# Pairing a minibinder with a strand and its flanking helices

An exposed β-strand poses a double chemical problem: its backbone needs hydrogen-bond partners, while the nonpolar side chains around it need cover from water. This site, on a putative dehydrogenase from Enterobacteriaceae, places such a strand between helices and charged loops.

The target sequence, possibly one domain of the protein: MTLHCAFIGFGKSTTRYHLPYVLNRKDTWHVAHIFRRHAKPEEQAPHYSHIHFTSDLDEVLGDPQVKLVIVCTHADSHFEYAKRALEAGKKCAG

The starting design, a 65-residue minibinder: EDEDDDDDDDDDEYTITIIILVNDDDDDGRGRRIVLVKVFRINKKNPALAKKIIETALDKAIALA

Predicted complex (target, then binder):
């Protein structure tokens, strides 16, 4: 009964405002992926050890278990990431 | 750098986009479709709204799953 979610963006809004709330729901939600363009030292924190950090957005959007994607990047990039998610859904829907 | 993370702390607001996906029941369980895309602007002085948005998104995705 655990649902998977993923984050696009691993900045301060993700780590301070959103990721902690999802991690508090571990009996229902698992953060399966965090996408960021470049690896960051914060990934080494023990409380992230069961999260898969990736620079390959296709791993996130192609994972059929992911039911929720949360985009926390700079606002200029949100359209491109939403477009990528829509395109991934269309491929699978065919 | 702007696309990688949210390091620009000069603004009083930041943006979050919520995307909810469900499996397409007509296929062999592989298709997903987007049932919700919501864009929110969150004032950093209103952390209760940020919490509500995330908790509502989690609950809605459960209901649609």
């Amino acid at each position: 009964m655990t649902l998977h979610c993923a984050f696009i963006g691993f900045g301060k809004s993700t780590t301070r405002y959103h990721l902690p709330y999802v991690l508090n729901r571990k009996d229902t939600w698992h953060v399966a992926h965090i996408f960021r363009r470049h690896a960051k030292p914060e990934e080494q924190a023990p409380h992230y050890s069961h999260i898969h950090f990736t620079s390959d957005l296709d791993e996130v959007l192609g994972d059929p278990q992911v039911k929720l994607v949360i985009v926390c990047t700079h606002a200029d990039s949100h359209f491109e990431y939403a477009k990528r998610a829509l395109e991934a859904g269309k491929k699978c829907a065919g | 750098e702007d696309e990688d993370d949210d390091d620009d702390d000069d603004d009083d607001e930041y943006t979050i986009t919520i995307i909810i996906l469900v499996n397409d029941d007509d296929d062999d369980g592989r298709g997903r479709r987007i049932v919700l895309v919501k864009v929110f602007r969150i004032n950093k002085k209103n952390p209760a709204l940020a919490k509500k948005i995330i908790e509502t998104a989690l609950d809605k995705a459960i209901a649609l799953a």

The binder's first strand pairs with target K67, V69 and V71. Its second strand lies near target P64 and L86, its helix runs from target H18 to W29, and its acidic N-terminal loop approaches target K12 and R37. Every structure and every effect on binding here is a prediction from a modelled interface, with nothing measured.

## The loops and the start of the helix

Problem: Binder D8 only grazes target H74, and binder R30 only grazes target C92. How does D8N/R30K compare with the starting design?

Solution: It ranks about level, so the start remains the running best. N8 has no lasting contact, and K30 brushes target K91 and C92. Both positions seem too peripheral to matter much.

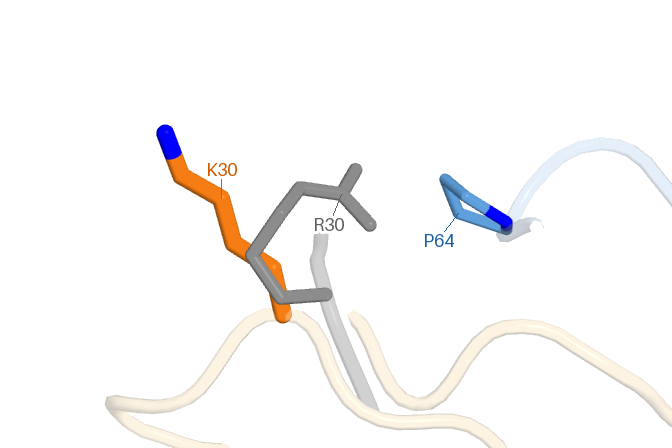
R30K is shown near target P64, with the old side chain gray, the new one orange and the target blue. Each close-up shows one of several predicted models, with close polar atoms joined by dashes; the discussion ignores those that don't recur across predictions.

Problem: In the binder helix, K51 rests against target Y21. What does K51R do?

Solution: The calculation has no clear preference, and K51 stays. Arginine rests on the same ring, suggesting that either long side chain can cover it.

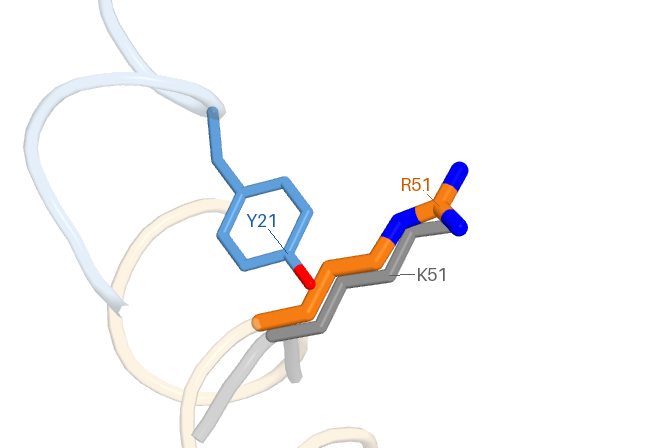
K51R is shown beside target Y21.

Problem: Binder E3 forms a salt bridge with target R37 and touches target S77. How does E3F fare?

Solution: This candidate scores about the same and is set aside. F3 keeps the S77 contact without the salt bridge, so that ion pair probably contributes little.

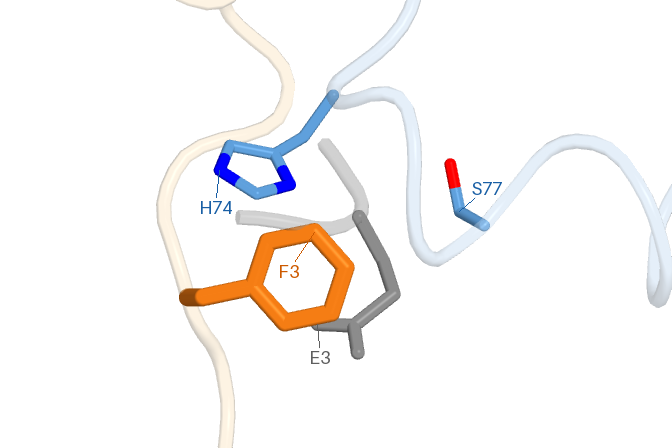
E3F is shown with target H74 and S77, the old binder laid onto the new pose.

Problem: Binder D9 pairs its charge with target K12. What follows from D9N?

Solution: The ranking hardly moves, and D9 is retained. N9 makes no stable contact, but binder D8 takes over the salt bridge. Neighboring aspartates can apparently stand in for one another.

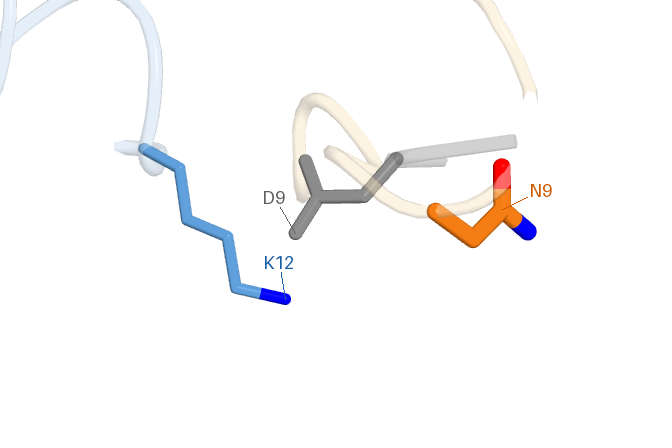
D9N is shown with target K12.

## The strands and the end of the helix

Problem: On the binder's first strand, T15 lies against target A75 and H78. Where does T15L rank?

Solution: It ranks higher and becomes the running best. L15 meets target H78 and F79, while binder Y14, T17 and I19 gain contacts with target C72, A82 and L86, respectively, and a few other contacts lapse. The larger, nonpolar leucine probably suits this aromatic patch better than threonine does.

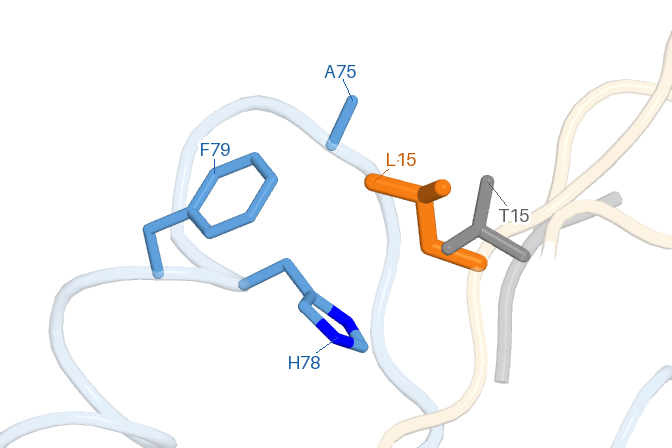
T15L is shown with target A75, H78 and F79.

Problem: Binder N23, on the first strand, now skims target P64 and K67, while A61 in the binder helix sits against target W29. How does N23L/A61G fare?

Solution: The pair is computed to be unfavorable and is dropped. L23 finds no steady partner, G61 barely reaches target L3 and W29, and the pose shifts, costing binder Y14 its hydrogen bond to target H18. Glycine may loosen the helix and uncover W29, but neither mutation is tested alone.

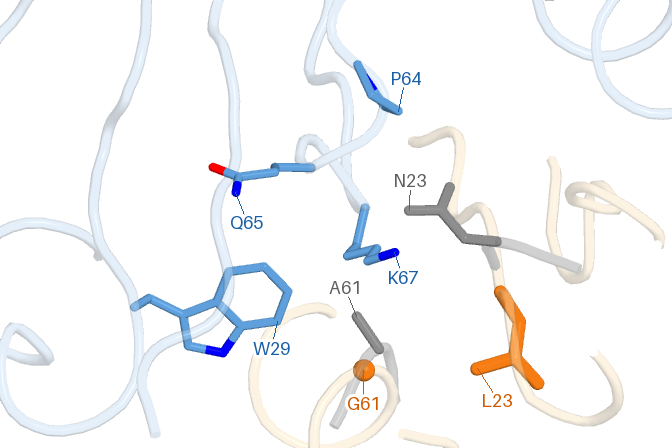
N23L/A61G is shown with target W29, P64, Q65 and K67.

Problem: Binder D7 touches target K12. On the second strand, binder R32 hydrogen-bonds to the backbone of target L61 and D63 and leans on P64. What does D7Q/R32F do?

Solution: It scores below the running best. Q7 moves to target H74, and F32 keeps only the P64 contact. A phenyl ring cannot donate hydrogen bonds to backbone carbonyls, a plausible cause, although D7Q may contribute.

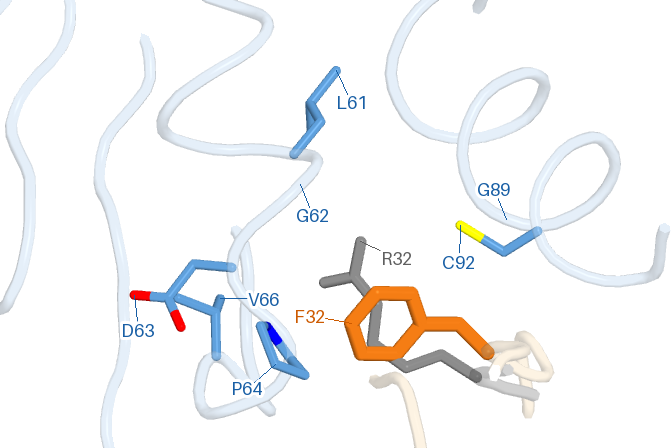
R32F is shown with target residues including L61, D63, P64 and V66.

Problem: Binder E1 has no settled contact, and I62 in the binder helix nestles among target L3, T28 and W29. How does E1G/I62E compare?

Solution: The calculation favors it, and both mutations join T15L in the running best. G1 stays free of the target. E62 preserves the packing and adds a salt bridge to target R25 and a hydrogen bond to W29, while binder D6 gains a hydrogen bond to the backbone of target G11. These polar contacts may help, but the gain cannot be assigned to either mutation.

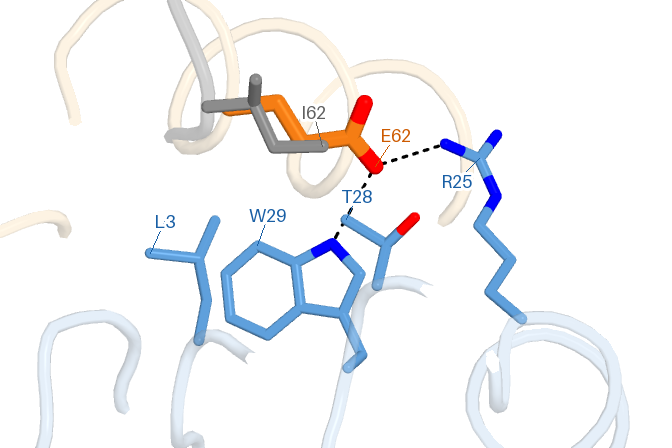
I62E is shown with target L3, R25, T28 and W29.

## The second strand and the loop before it

Problem: Binder R32 now hydrogen-bonds to the backbone of target L61, D63 and V66 and lies against P64. What happens with R32Y?

Solution: This candidate ranks lower, so arginine stays. Y32 contacts target P64 and C92 but keeps only the L61 hydrogen bond. A single hydroxyl probably cannot replace a guanidinium group that reaches several carbonyls at once.

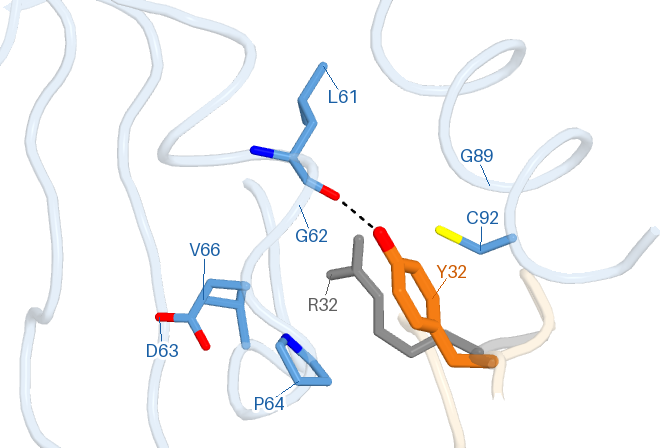
R32Y is shown with target residues including L61, D63, P64, V66 and C92.

Problem: Binder G31 has no regular target contact, whereas its neighbor R32 holds the backbone around target P64. How does G31T/R32Y fare?

Solution: It is disfavored by the calculation. T31 just reaches target C92, and Y32 lies on P64 and C92 without arginine's hydrogen bonds. Since R32Y alone also ranks lower, it is the likelier cause.

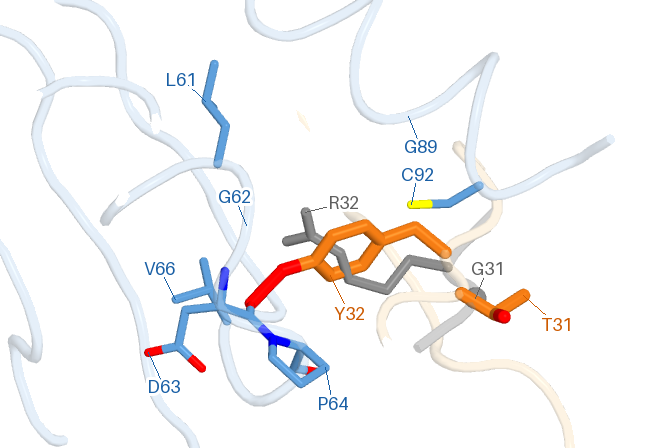
G31T/R32Y is shown with target residues including L61, P64 and C92.

Problem: Binder I16, on the first strand, fits against target H18 and I70, and binder R32 bonds to the backbone of target L61, D63 and V66. What does I16A/R32Y do?

Solution: The combination scores below the running best. A16 makes only glancing contacts. Y32 touches target P64 and C92 and forms a backbone hydrogen bond with A93, which apparently does not make up for the losses. Any separate cost of I16A is unresolved.

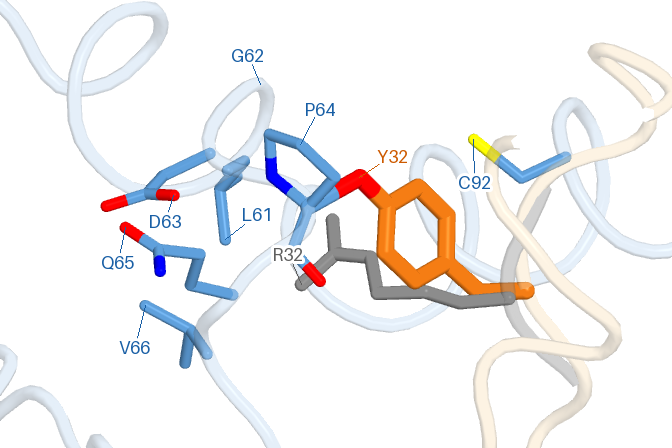
R32Y is shown with target residues including D63, P64, Q65 and C92.

Problem: Binder G31 sits in a loop with no steady partner. What does G31T do alone?

Solution: It is computed to be roughly neutral and is not kept. T31 brushes target K91, and binder D6 and D9 lose their salt bridges. This supports R32Y as the liability in G31T/R32Y.

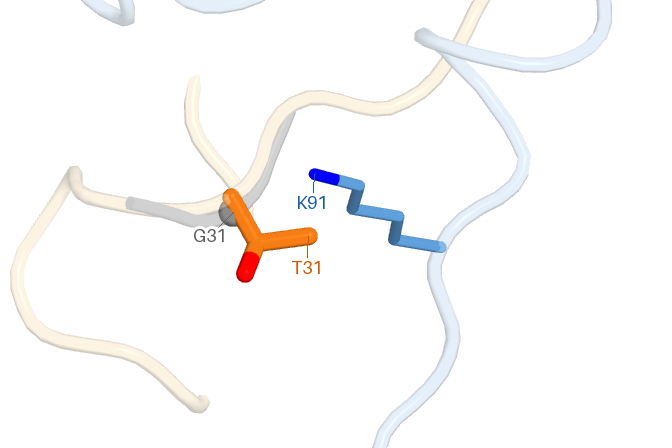
G31T is shown beside target K91.

Problem: In the running best, binder R30 lightly touches target P64. Where does R30K rank?

Solution: It ranks alongside the running best, which is unchanged. K30 makes the same faint contact, as might be expected when charge is conserved at the rim of an interface.

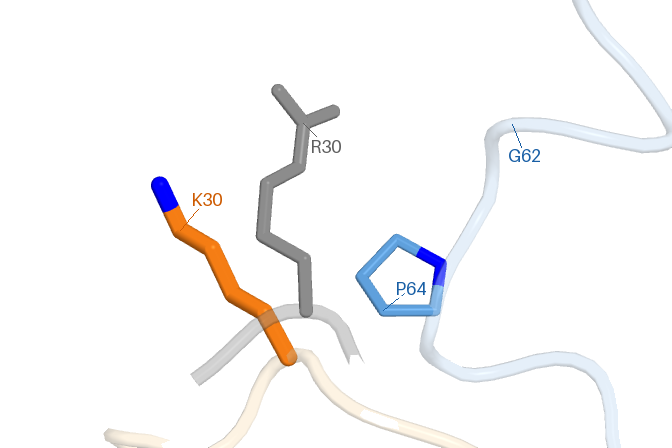
R30K is shown with target G62 and P64.

## The helix face and the interface margins

Problem: Binder D9 forms a salt bridge with target K12, and A50 in the binder helix barely reaches target Y17 and H18. How does D9Q/A50H compare?

Solution: The calculation disfavors it. Q9 loses the salt bridge. H50 presses against both rings and hydrogen-bonds to H18, while binder Y14 loses contact with target Y17. Because D9N is tolerated in an earlier design, histidine crowding Y14 is a reasonable but unproven explanation.

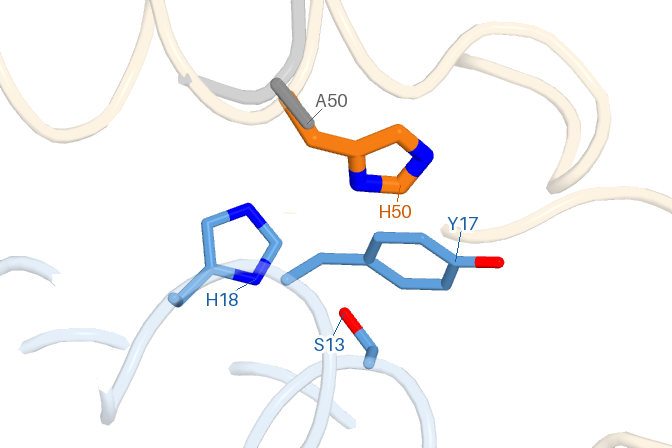
A50H is shown with target S13, Y17 and H18.

Problem: On the first strand, binder L21 contacts target K67 and pairs with its backbone. What does L21F do?

Solution: The candidate scores about even, and leucine stays. F21 keeps the pairing and also reaches target V69 and G89. There seems to be room for a ring, though the extra contact brings no predicted benefit.

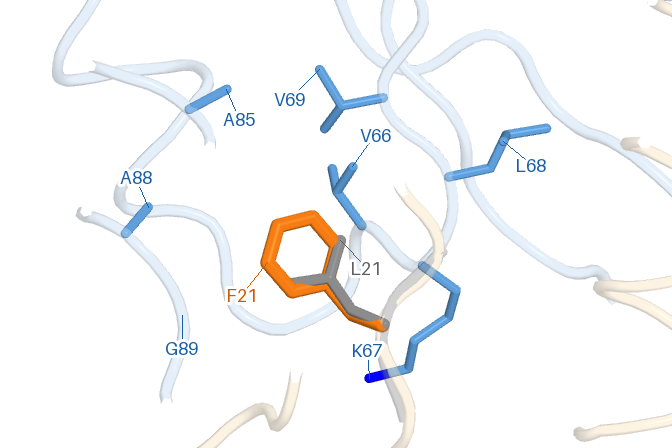
L21F is shown with target residues including K67, V69 and G89.

Problem: Binder L21 pairs with target K67, while binder E62 packs among target L3, T28 and W29 and makes polar bonds to R25 and W29. How does L21F/E62A fare?

Solution: It ranks about the same and is not adopted. F21 again reaches target V69 and G89, and A62 retains only faint contacts. Binder E55 now pairs with target R25, and the backbone of binder L58 hydrogen-bonds to target W29, which may compensate for the missing glutamate.

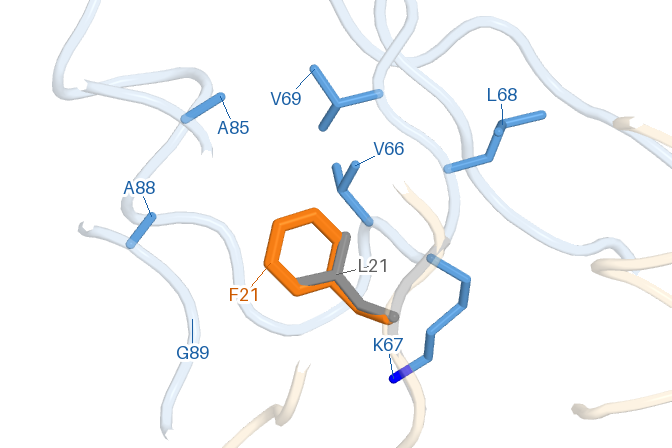
L21F is shown with target residues including K67, V69, A85 and G89.

Problem: Binder D7 now lies against target G11 and K12, hydrogen-bonding to the backbone of K12 and S13 and to the S13 side chain. What follows from D7P?

Solution: The calculation is indifferent, and D7 remains. P7 has no persistent contact, and the salt bridges from binder D6 and D9 disappear too. The acidic loop probably adds little predicted affinity, however well connected it looks.

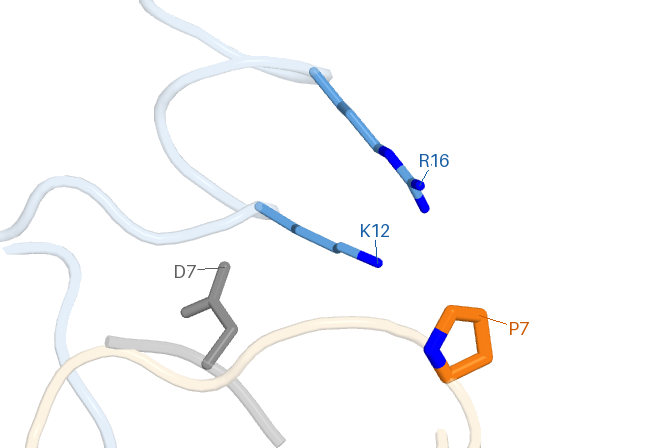
D7P is shown with target K12 and R16, the old binder laid onto the new pose.

Problem: Binder D6 hydrogen-bonds to the backbone of target F10, G11 and H74 and pairs with K40. Binder E62 bonds to target R25 and W29. Where does D6S/E62H rank?

Solution: It scores on a par with the running best and does not replace it. S6 disengages, and H62 rests on target L3 and T28 without glutamate's polar bonds. The backbone of binder L58 again bonds to target W29, possibly cushioning the change.

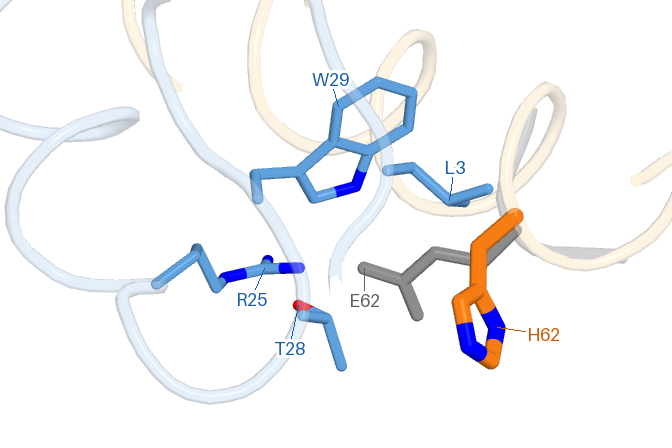
E62H is shown with target L3, R25, T28 and W29.

Problem: Binder E62 carries a negative charge beside target R25 and touches L3, T28 and W29. What does the charge reversal E62R do?

Solution: It is computed to be about neutral, so E62 stays. R62 contacts target L3 and T28, and the backbone of binder L58 bonds to target W29. The R25 salt bridge therefore seems an unlikely explanation for the gain from E1G/I62E. Every replacement for isoleucine comes with a hydrogen bond to W29, which may matter more, though a role for E1G remains possible.

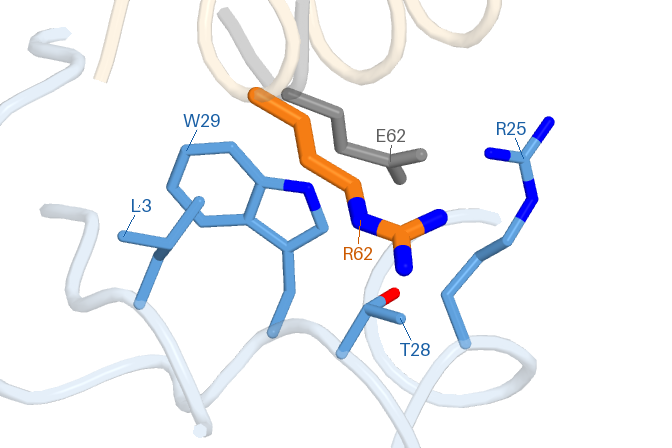
E62R is shown with target L3, R25, T28 and W29.

## The whole interface

The overall best design carries E1G/T15L/I62E. It ranks far higher than the start, and its interface is predicted with confidence.

Its sequence: GDEDDDDDDDDDEYLITIIILVNDDDDDGRGRRIVLVKVFRINKKNPALAKKIIETALDKAEALA

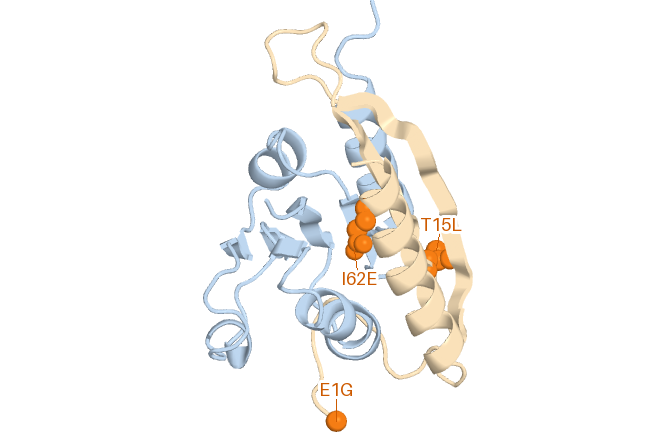
The final complex is shown with the target pale blue, the binder pale orange and the side chains that differ from the start as orange spheres.

The predictions favor a binder strand whose T17, I19 and L21 pair with the backbone of target V71, V69 and K67, with a nonpolar side chain such as leucine at binder position 15 against target H78 and F79. Binder Y14, I16, I54, L58 and A61 cover the surface around target H18, I70 and W29, although their individual contributions are not isolated.

At binder position 32, the predictions favor arginine, which can donate hydrogen bonds to several target carbonyls. Position 62 accepts glutamate or arginine and, in paired mutations, alanine or histidine. Position 21 takes leucine or phenylalanine, position 51 takes lysine or arginine, and individual charges in the acidic loop appear dispensable.

The clearest thing to avoid is an aromatic residue in place of binder R32. On the weaker evidence of paired mutations, the predictions also argue against glycine at binder position 61, next to target W29, and histidine at position 50, where binder Y14 already covers target Y17 and H18.